Minibinder substitutions against ribosomal RNA large subunit methyltransferase H

Target, from Alphaproteobacteria: MASKNKQNERKGLCLSIIAVGKVRNDPTKGIFDLYASRLPWRFKLIEIQEGGKYGGPERVKREGLKLISAIPDKAIVVALDENGKKLKSLEFAEMMKKCLESGNRKIAFIIGGADGLSQSVFDRADLIFSLGDMTWPHMLVRSMLAEQLWRSASIINKHPYHRL

Starting design, 78 residues: GESEEEEDEEEEEEEIIEIRKDLIQYYKKFKKKNSGKSKKGRRKVYQLKKWLQKVIERLLEDGDLSKEIVDEFLKELN

The two are predicted to dock like this:
């Protein structure tokens, strides 16, 4: 019921997570789904089939092409990479708020497979961002991102444009 | 009306209890696979533990889980 009242304000952002790997029996799926369902923004998960029979560089290249092809038109592209910029939760929320205010209301978060992202994905990315210094299983990265997004929504909601 | 609201709350609570169980199992398997093998593996276990603590404490703050359930989860991470 409360989420229906917020849908008119949610017209601002359309979020896509575009990630290599299809979820099956992953124990972190539940927490991902919980956070995603609570976001005040329109949200979509787009899963890219892993290029499992190819060698590392060719696999990464093929996955990269598929990731890029799934990016919504005119989206701000945020690539997740261990060497990317580390943002505190407040900085992450501020980035989201700026997109909402600027008319660039589509954001695509890109998560690679086990071997990471191709250069072509990095070349397309508007921002390259890190969830910490450790290499994580890529299915866990989705849940970490969803948690961060949910935290960002909480920060933004505490400081609405009319101080509620 | 109200019966729908109560059913939705019970359904959501059951979902969150299952999420908790899945996360505990994930951590225990991850710890068993990575603990005692290398310094890198032990560091990963520590970092996953910290993230899971953050997740569960947030569920407490948001009213999704009782303090008793959260305290039990935190004990299982040790």
């Amino acid at each position: 019921m409360a989420s229906k009242n917020k849908q008119n304000e949610r017209k601002g952002l359309c979020l896509s997570i575009i990630a290599v790997g299809k979820v099956r029996n992953d124990p972190t799926k539940g927490i991902f789904d919980l956070y995603a369902s609570r976001l005040p923004w329109r949200f979509k998960l787009i899963e890219i089939q892993e290029g499992g029979k190819y060698g590392g560089p060719e696999r990464v290249k093929r996955e990269g092409l598929k990731l890029i092809s799934a990016i919504p038109d005119k989206a701000i592209v945020v690539a997740l990479d261990e060497n990317g910029k580390k943002l505190k939760s407040l900085e992450f929320a501020e980035m989201m708020k700026k997109c909402l205010e600027s008319g660039n209301r589509k954001i695509a978060f890109i998560i690679g497979g086990a071997d990471g992202l191709s250069q072509s994905v990095f070349d397309r990315a508007d921002l390259i961002f890190s969830l910490g210094d450790m290499t994580w299983p890529h299915m866990l990265v989705r849940s970490m991102l969803a948690e961060q997004l949910w935290r960002s929504a909480s920060i933004i909601n505490k400081h609405p444009y009319h101080r509620l | 009306g109200e019966s729908e609201e109560e059913e939705d709350e019970e359904e959501e609570e059951e979902e969150i209890i299952e999420i908790r169980k899945d996360l505990i199992q994930y951590y225990k398997k991850f710890k068993k696979k990575n603990s005692g093998k290398s310094k890198k593996g032990r560091r990963k276990v520590y970092q996953l533990k910290k993230w899971l603590q953050k997740v569960i404490e947030r569920l407490l703050e948001d009213g999704d889980l009782s303090k008793e359930i959260v305290d039990e989860f935190l004990k299982e991470l040790n």

The site was mostly helical, with nonpolar target residues (Ile31, Leu34, Trp136, Leu140, Met144) alongside charged ones (Arg38, Glu147, Arg151). The binder met it with two helices: Ile19 and Tyr26 on the first, and Leu48 and Trp51 on the second, were among the contacts. All structures and outcomes here were computed, and no affinity was measured.

Trial 1. The binder received Phe30→Ile, Arg43→His, Leu59→Ile and Asp62→Ser. Phe30 had rested on the target's Pro137 and Arg43 on its Met134, while Leu59 and Asp62 had only grazed its Arg38 and nearby residues. The set was predicted to weaken binding greatly. No reliable complex emerged, so the loss could not be traced to any one substitution.

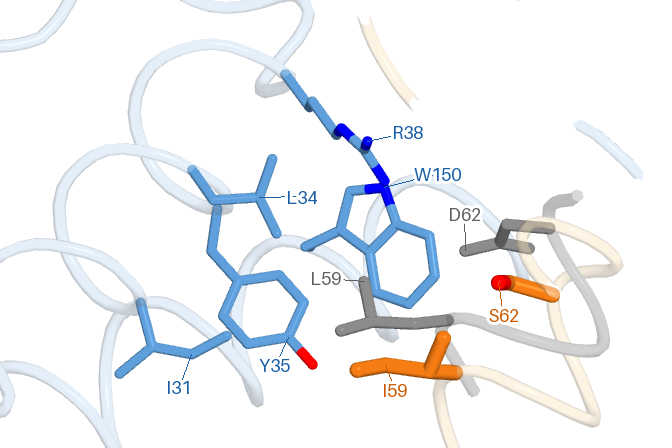
Asp62→Ser and Leu59→Ile near the target's Leu34, Arg38 and Trp150, with old side chains gray, new ones orange and target residues blue. Dashes in these pictures mark polar contacts in a single prediction; the text goes by what most predictions agree on, which may be fewer bonds.

Trial 2. Asp22→Pro and Lys44→Arg replaced residues lying against the target's Pro27 and Met134, respectively. The predicted affinity trailed that of the starting design. Both contacts survived, and Arg44 added a hydrogen bond to the backbone of the target's Thr135. Despite other gains, the binder's Ile19 lost the target's Ile31 and Leu34. Proline lacks a backbone amide hydrogen and may have distorted the first helix.

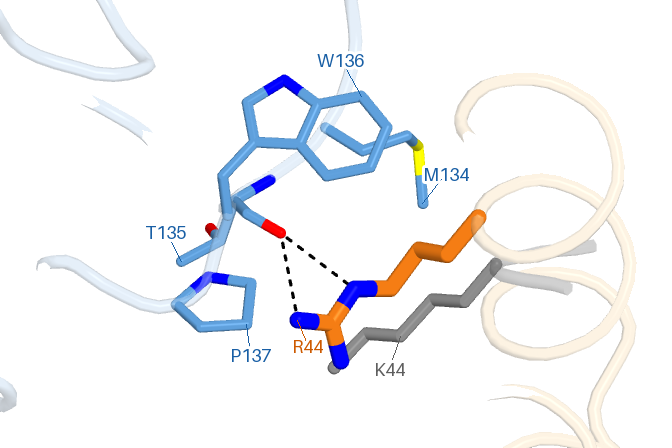
Lys44→Arg beside the target's Met134, Thr135 and Trp136.

Trial 3. Ile19→Leu was paired with Gln25→Lys. Ile19 had sat against the target's Gly30, Ile31 and Leu34, and Gln25 had no lasting contact. This binder was predicted to bind far more weakly than the starting design and could not be placed with confidence. Leucine branches differently from isoleucine and may have fitted poorly, but it was not tested alone.

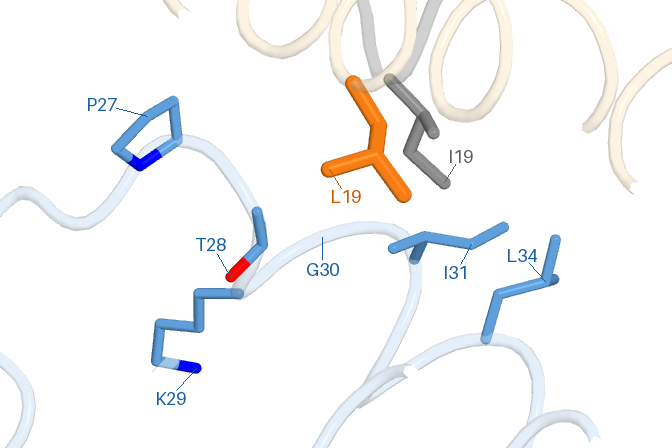
Ile19→Leu near the target's Gly30, Ile31 and Leu34, with the variant laid onto the earlier design's pose.

Trial 4. Arg43→Phe and Leu48→Tyr put aromatic rings where the second helix had met the target's Met134 and Trp136. The mutant was expected to bind much less avidly than the starting design. Its placement was uncertain, leaving crowding by the rings as only a possible explanation.

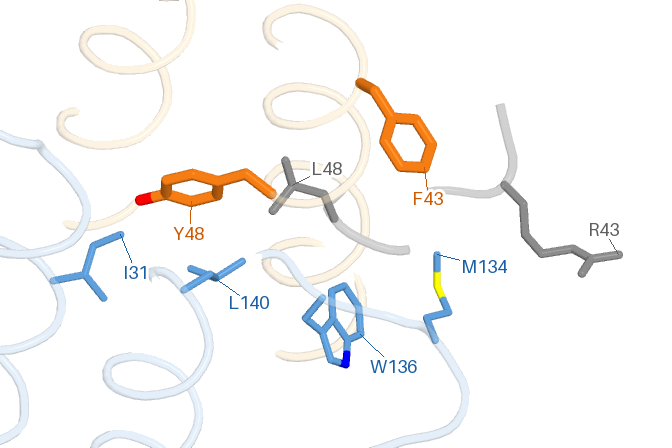
Leu48→Tyr and Arg43→Phe near the target's Met134, Trp136 and Leu140.

Trial 5. Tyr26→Trp came with Lys40→Arg. Tyr26 had nestled against the target's Pro27, Thr28 and Leu140, whereas Lys40 had just brushed its Met134. Predicted affinity decreased sharply, and no dependable binding arrangement was found. The larger ring may not have suited the space that tyrosine filled.

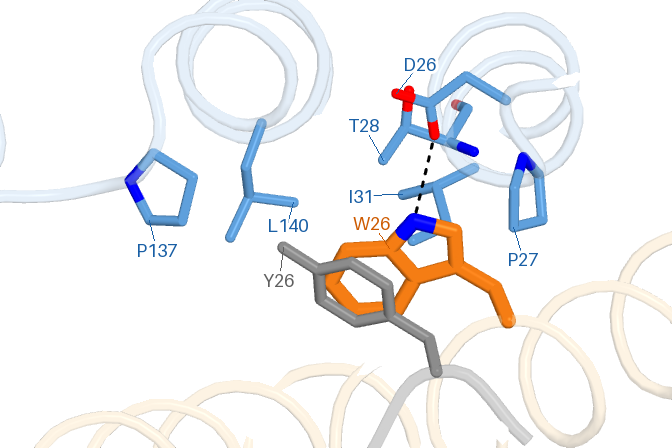
Tyr26→Trp beside the target's Pro27, Thr28 and Leu140.

Trial 6. The second helix received Lys44→Met, Lys54→Arg, Glu57→Tyr and Arg58→Gly. Lys44 had touched the target's Met134, and Glu57 had no steady partner. Lys54 and Arg58 had both lain near the target's positive Arg151, with Arg58 also contacting its Trp150 and Ser154. The set was predicted to improve binding greatly, and all four substitutions were carried forward. Arg54 formed a salt bridge with the target's Glu147 and hydrogen bonds with its Ser89 and Gln148, though it remained near Arg151. Met44 reached the target's Trp136, while Tyr57 found no steady contact. Gly58 removed a repelling charge and may have made room for the binder's Asp62, which now lay against the target's Tyr161. No substitution could be credited alone.

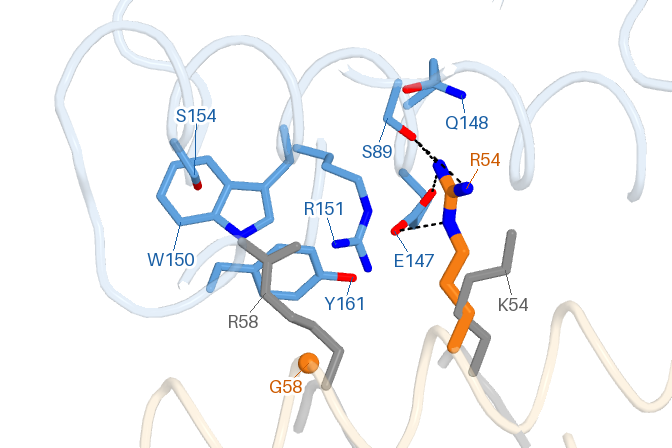
Lys54→Arg and Arg58→Gly among the target's Ser89, Glu147, Gln148, Arg151 and Tyr161.

Trial 7. Arg54→Tyr was combined with Leu59→Met. Arg54 had bonded to the target's Ser89, Glu147 and Gln148, and Leu59 had lightly touched its Ile31, Leu34, Arg38 and Tyr161. The modelled affinity fell far below that of the best design so far, from trial 6. Tyr54 lay against the target's Glu147 and hydrogen-bonded to its Arg151, but lost the salt bridge and the earlier hydrogen bonds, a likely cost. Met59 stayed peripheral, and packing around the target's Trp136 and Leu140 thinned.

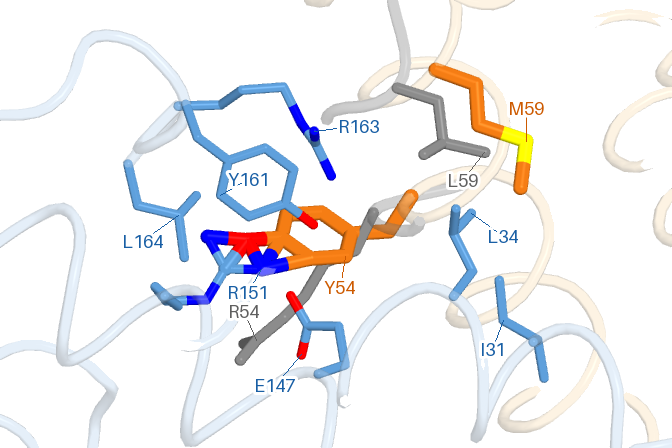
Arg54→Tyr and Leu59→Met with the target's Ile31, Leu34, Glu147 and Arg151.

Trial 8. The substitutions were Glu12→Ser, Tyr26→Phe, Trp51→Tyr and Asp62→Glu. Glu12 and Asp62 had formed salt bridges with the target's Arg38. Tyr26 had met its Pro27, Thr28 and Leu140, and Trp51 had covered its Leu140, Ser143, Met144 and Glu147. This binder was predicted to bind far more weakly than the best design so far, and it yielded no trustworthy complex. Removing a charge and shrinking the central ring were plausible, unseparated causes.

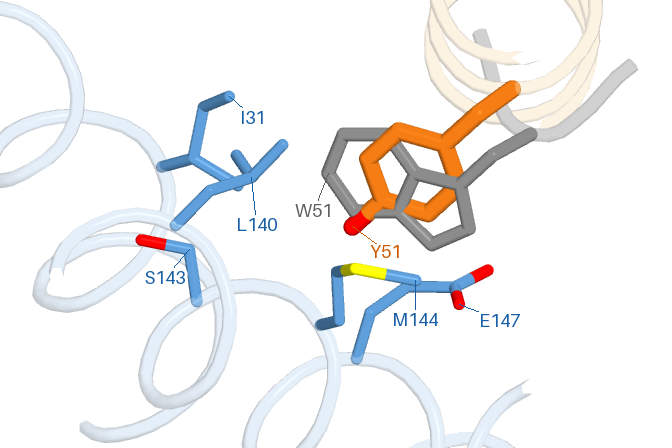
Trp51→Tyr against the target's Leu140, Ser143, Met144 and Glu147.

Trial 9. Glu12→Arg reversed a charge paired with the target's Arg38, and Leu23→Glu charged a position touching its Ile31. The mutant was expected to bind much less avidly than the best design so far. It docked differently, with Arg12 hydrogen-bonded to the target's Ser154 and Glu23 to its Tyr35. Repulsion from Arg38 and an acid against a nonpolar surface probably disfavored the original arrangement.

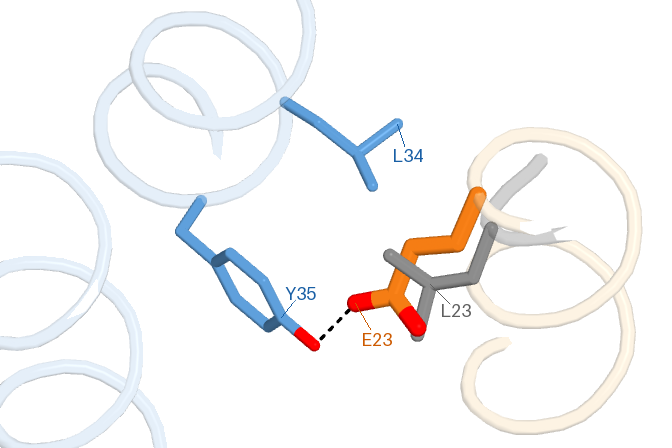
Leu23→Glu near the target's Leu34 and Tyr35, with the old binder laid onto the new pose.

Trial 10. Asp22→Gln and Val55→Lys replaced contacts with the target's Pro27 and with its Ile31 and Tyr35, respectively. Predicted affinity dropped steeply. The binder again changed position, bringing Gln22 to the target's Leu34 and Lys55 into a salt bridge with its Glu147. Lysine was probably hard to bury where valine had sat, and the new charge pair did not make up the loss.

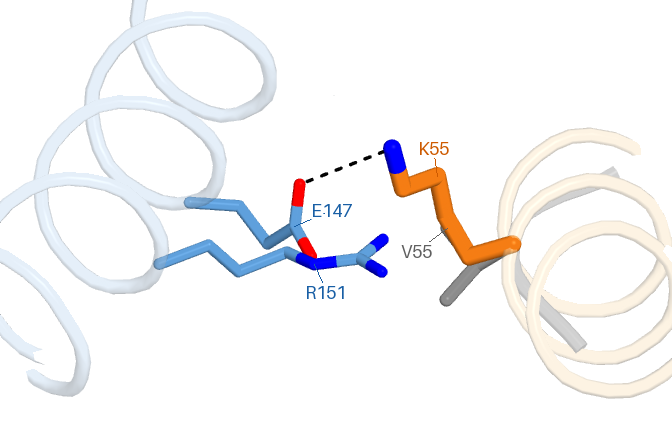
Val55→Lys near the target's Glu147 and Arg151, with the old binder laid onto the new pose.

Trial 11. Glu12→Gln and Met44→Ala accompanied two reversions, Arg54→Lys and Gly58→Arg. Glu12 had paired with the target's Arg38, Met44 had touched its Met134 and Trp136, Arg54 had bonded to its Ser89, Glu147 and Gln148, and Gly58 had skimmed its Tyr161. The set was predicted to weaken binding greatly. Gln12 and Ala44 kept only faint contact. Lys54 and Arg58 again faced the target's Arg151, and the binder's Asp62 no longer packed against the target's Tyr161. Lost salt bridges and renewed repulsion probably both contributed.

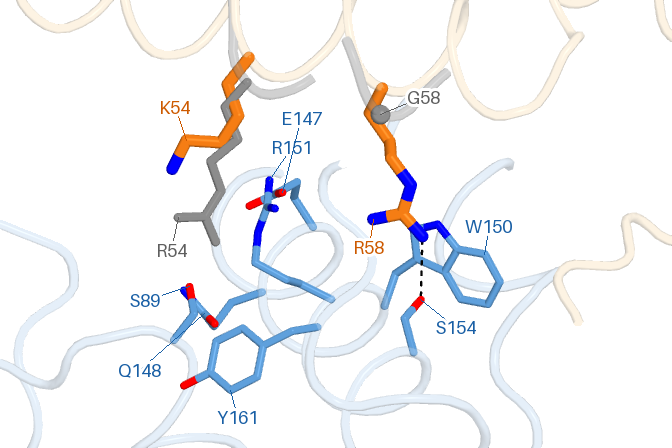
Arg54→Lys and Gly58→Arg near the target's Glu147, Trp150, Arg151 and Ser154.

Trial 12. Arg20→Met was paired with Glu61→Ala. Arg20 had no steady partner, and Glu61 had only brushed the target's Pro160, Tyr161 and Arg163. The predicted affinity exceeded that of the best design so far, and both substitutions were kept. Ala61 settled against the target's Tyr161 and Leu164, suggesting that a small nonpolar side chain suited this spot. Met20 made no steady contact, although an indirect effect remained possible. The first helix gained a contact with the target's Thr28 and lost some with its Pro27, Leu34 and Pro137.

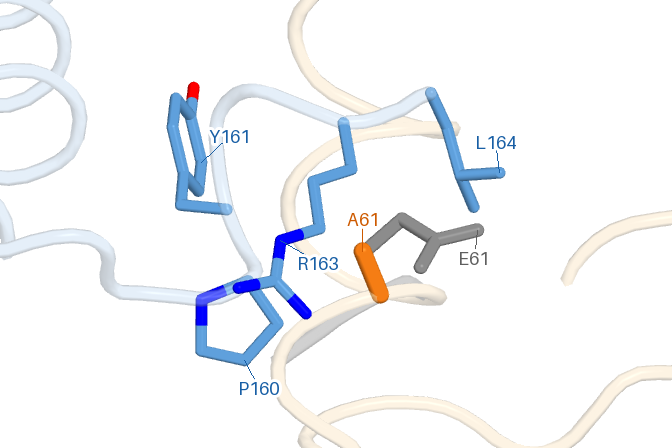
Glu61→Ala beside the target's Pro160, Tyr161 and Leu164.

Trial 13. The binder received Leu48→Lys, Arg54→Val, Leu59→Met and Leu60→Ile. Leu48 had lain on the target's Trp136 and Leu140, Arg54 had bonded to its Ser89, Glu147 and Gln148, Leu59 had grazed its Leu34, and Leu60 had touched its Leu164. This variant was predicted to bind far more weakly than the best design so far, from trial 12. Met59 gained firmer contact with Leu34, but Lys48 lost Leu140, Ile60 lost Leu164, and Val54 could form none of arginine's bonds. The binder's Ala61 and Asp62 also lost packing against the target's Tyr161, so the damage was probably shared.

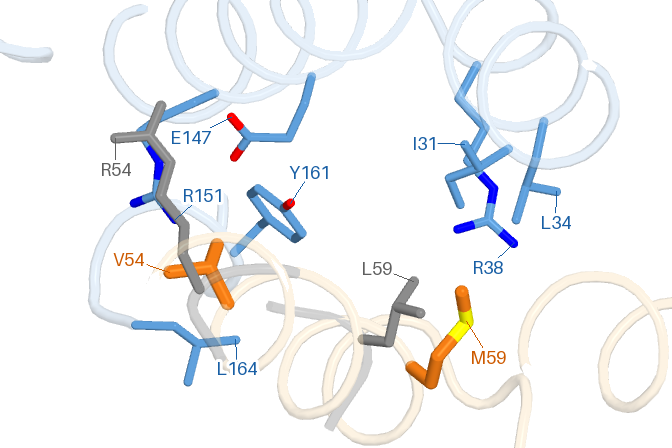
Arg54→Val and Leu59→Met with the target's Leu34, Glu147, Arg151 and Tyr161.

Trial 14. Ile19→Arg came with Arg54→Lys. Ile19 had rested on the target's Gly30 and Ile31, and Arg54 had bonded to its Ser89, Glu147 and Gln148. The mutant was expected to bind less avidly than the best design so far. Arg19 hydrogen-bonded to the backbone of Gly30 and reached the target's Leu34, but left Ile31. Lys54 again failed to pair with Glu147, suggesting that arginine's reach and hydrogen-bonding geometry mattered beyond its charge.

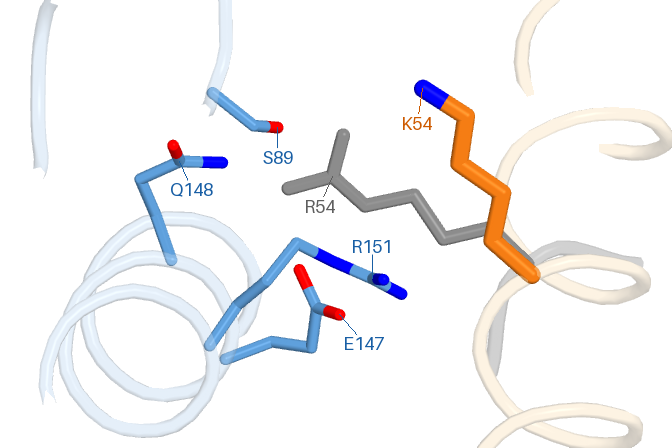
Arg54→Lys near the target's Ser89, Glu147, Gln148 and Arg151.

Trial 15. Phe30→Lys and Tyr57→Asp replaced a ring lying on the target's Trp136 and another just touching its Leu164. Predicted affinity was roughly maintained, and the pair was not carried forward. Lys30 only grazed the target's Pro137, and Asp57 had no steady partner. Packing at the target's Trp136 and Leu140 diminished while contacts with its Met134 grew, perhaps in compensation. Neither ring appeared essential.

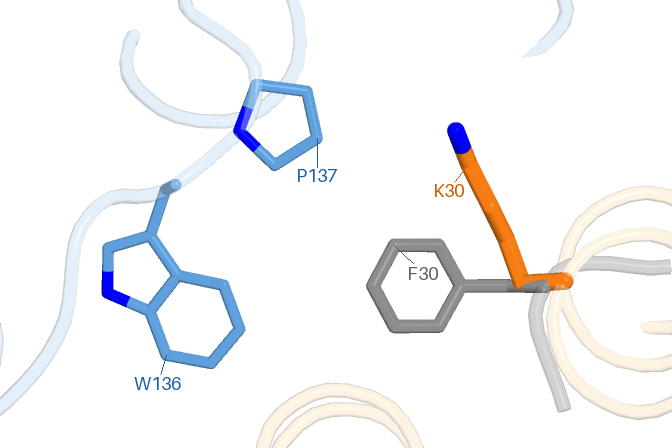
Phe30→Lys beside the target's Trp136 and Pro137.

The best design overall came from trial 12 and carried Arg20→Met, Lys44→Met, Lys54→Arg, Glu57→Tyr, Arg58→Gly and Glu61→Ala. It had a confidently modelled interface and was predicted to bind far better than the start.

Final design: GESEEEEDEEEEEEEIIEIMKDLIQYYKKFKKKNSGKSKKGRRMVYQLKKWLQRVIYGLLADGDLSKEIVDEFLKELN

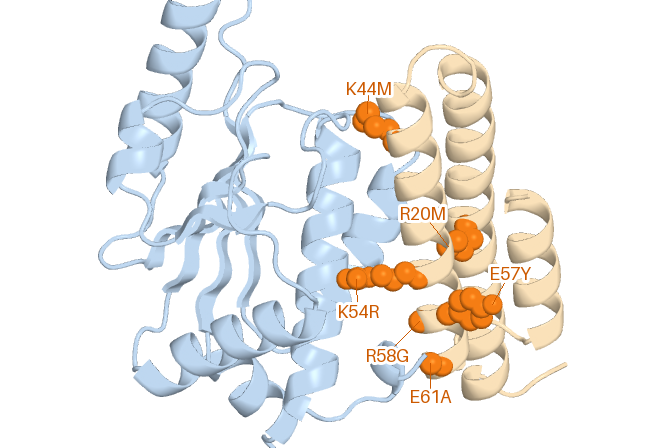
The final complex, with the target pale blue, the binder pale orange and side chains that differ from the start as orange spheres.

Because substitutions always came in groups, the preferences at single positions were inferences. The predictions favored a nonpolar center: the binder's Ile19, Leu23 and Val55 around the target's Ile31, Tyr26 and Trp51 at its Leu140, and Met44 and Leu48 at its Trp136. Around this center they favored arginine at binder position 54, reaching the target's Ser89, Glu147 and Gln148, and acids at binder positions 12, 62 and 64, facing its Arg38. Small residues at binder positions 58 and 61, with leucine at 60, suited the surface near the target's Tyr161 and Leu164.

The predictions disfavored variants that charged binder positions 19, 23, 48 or 55, altered the rings at 26 or 51, removed the acid at 12, put proline in the first helix, replaced Arg54, or restored a positive charge at 58 beside the target's Arg151.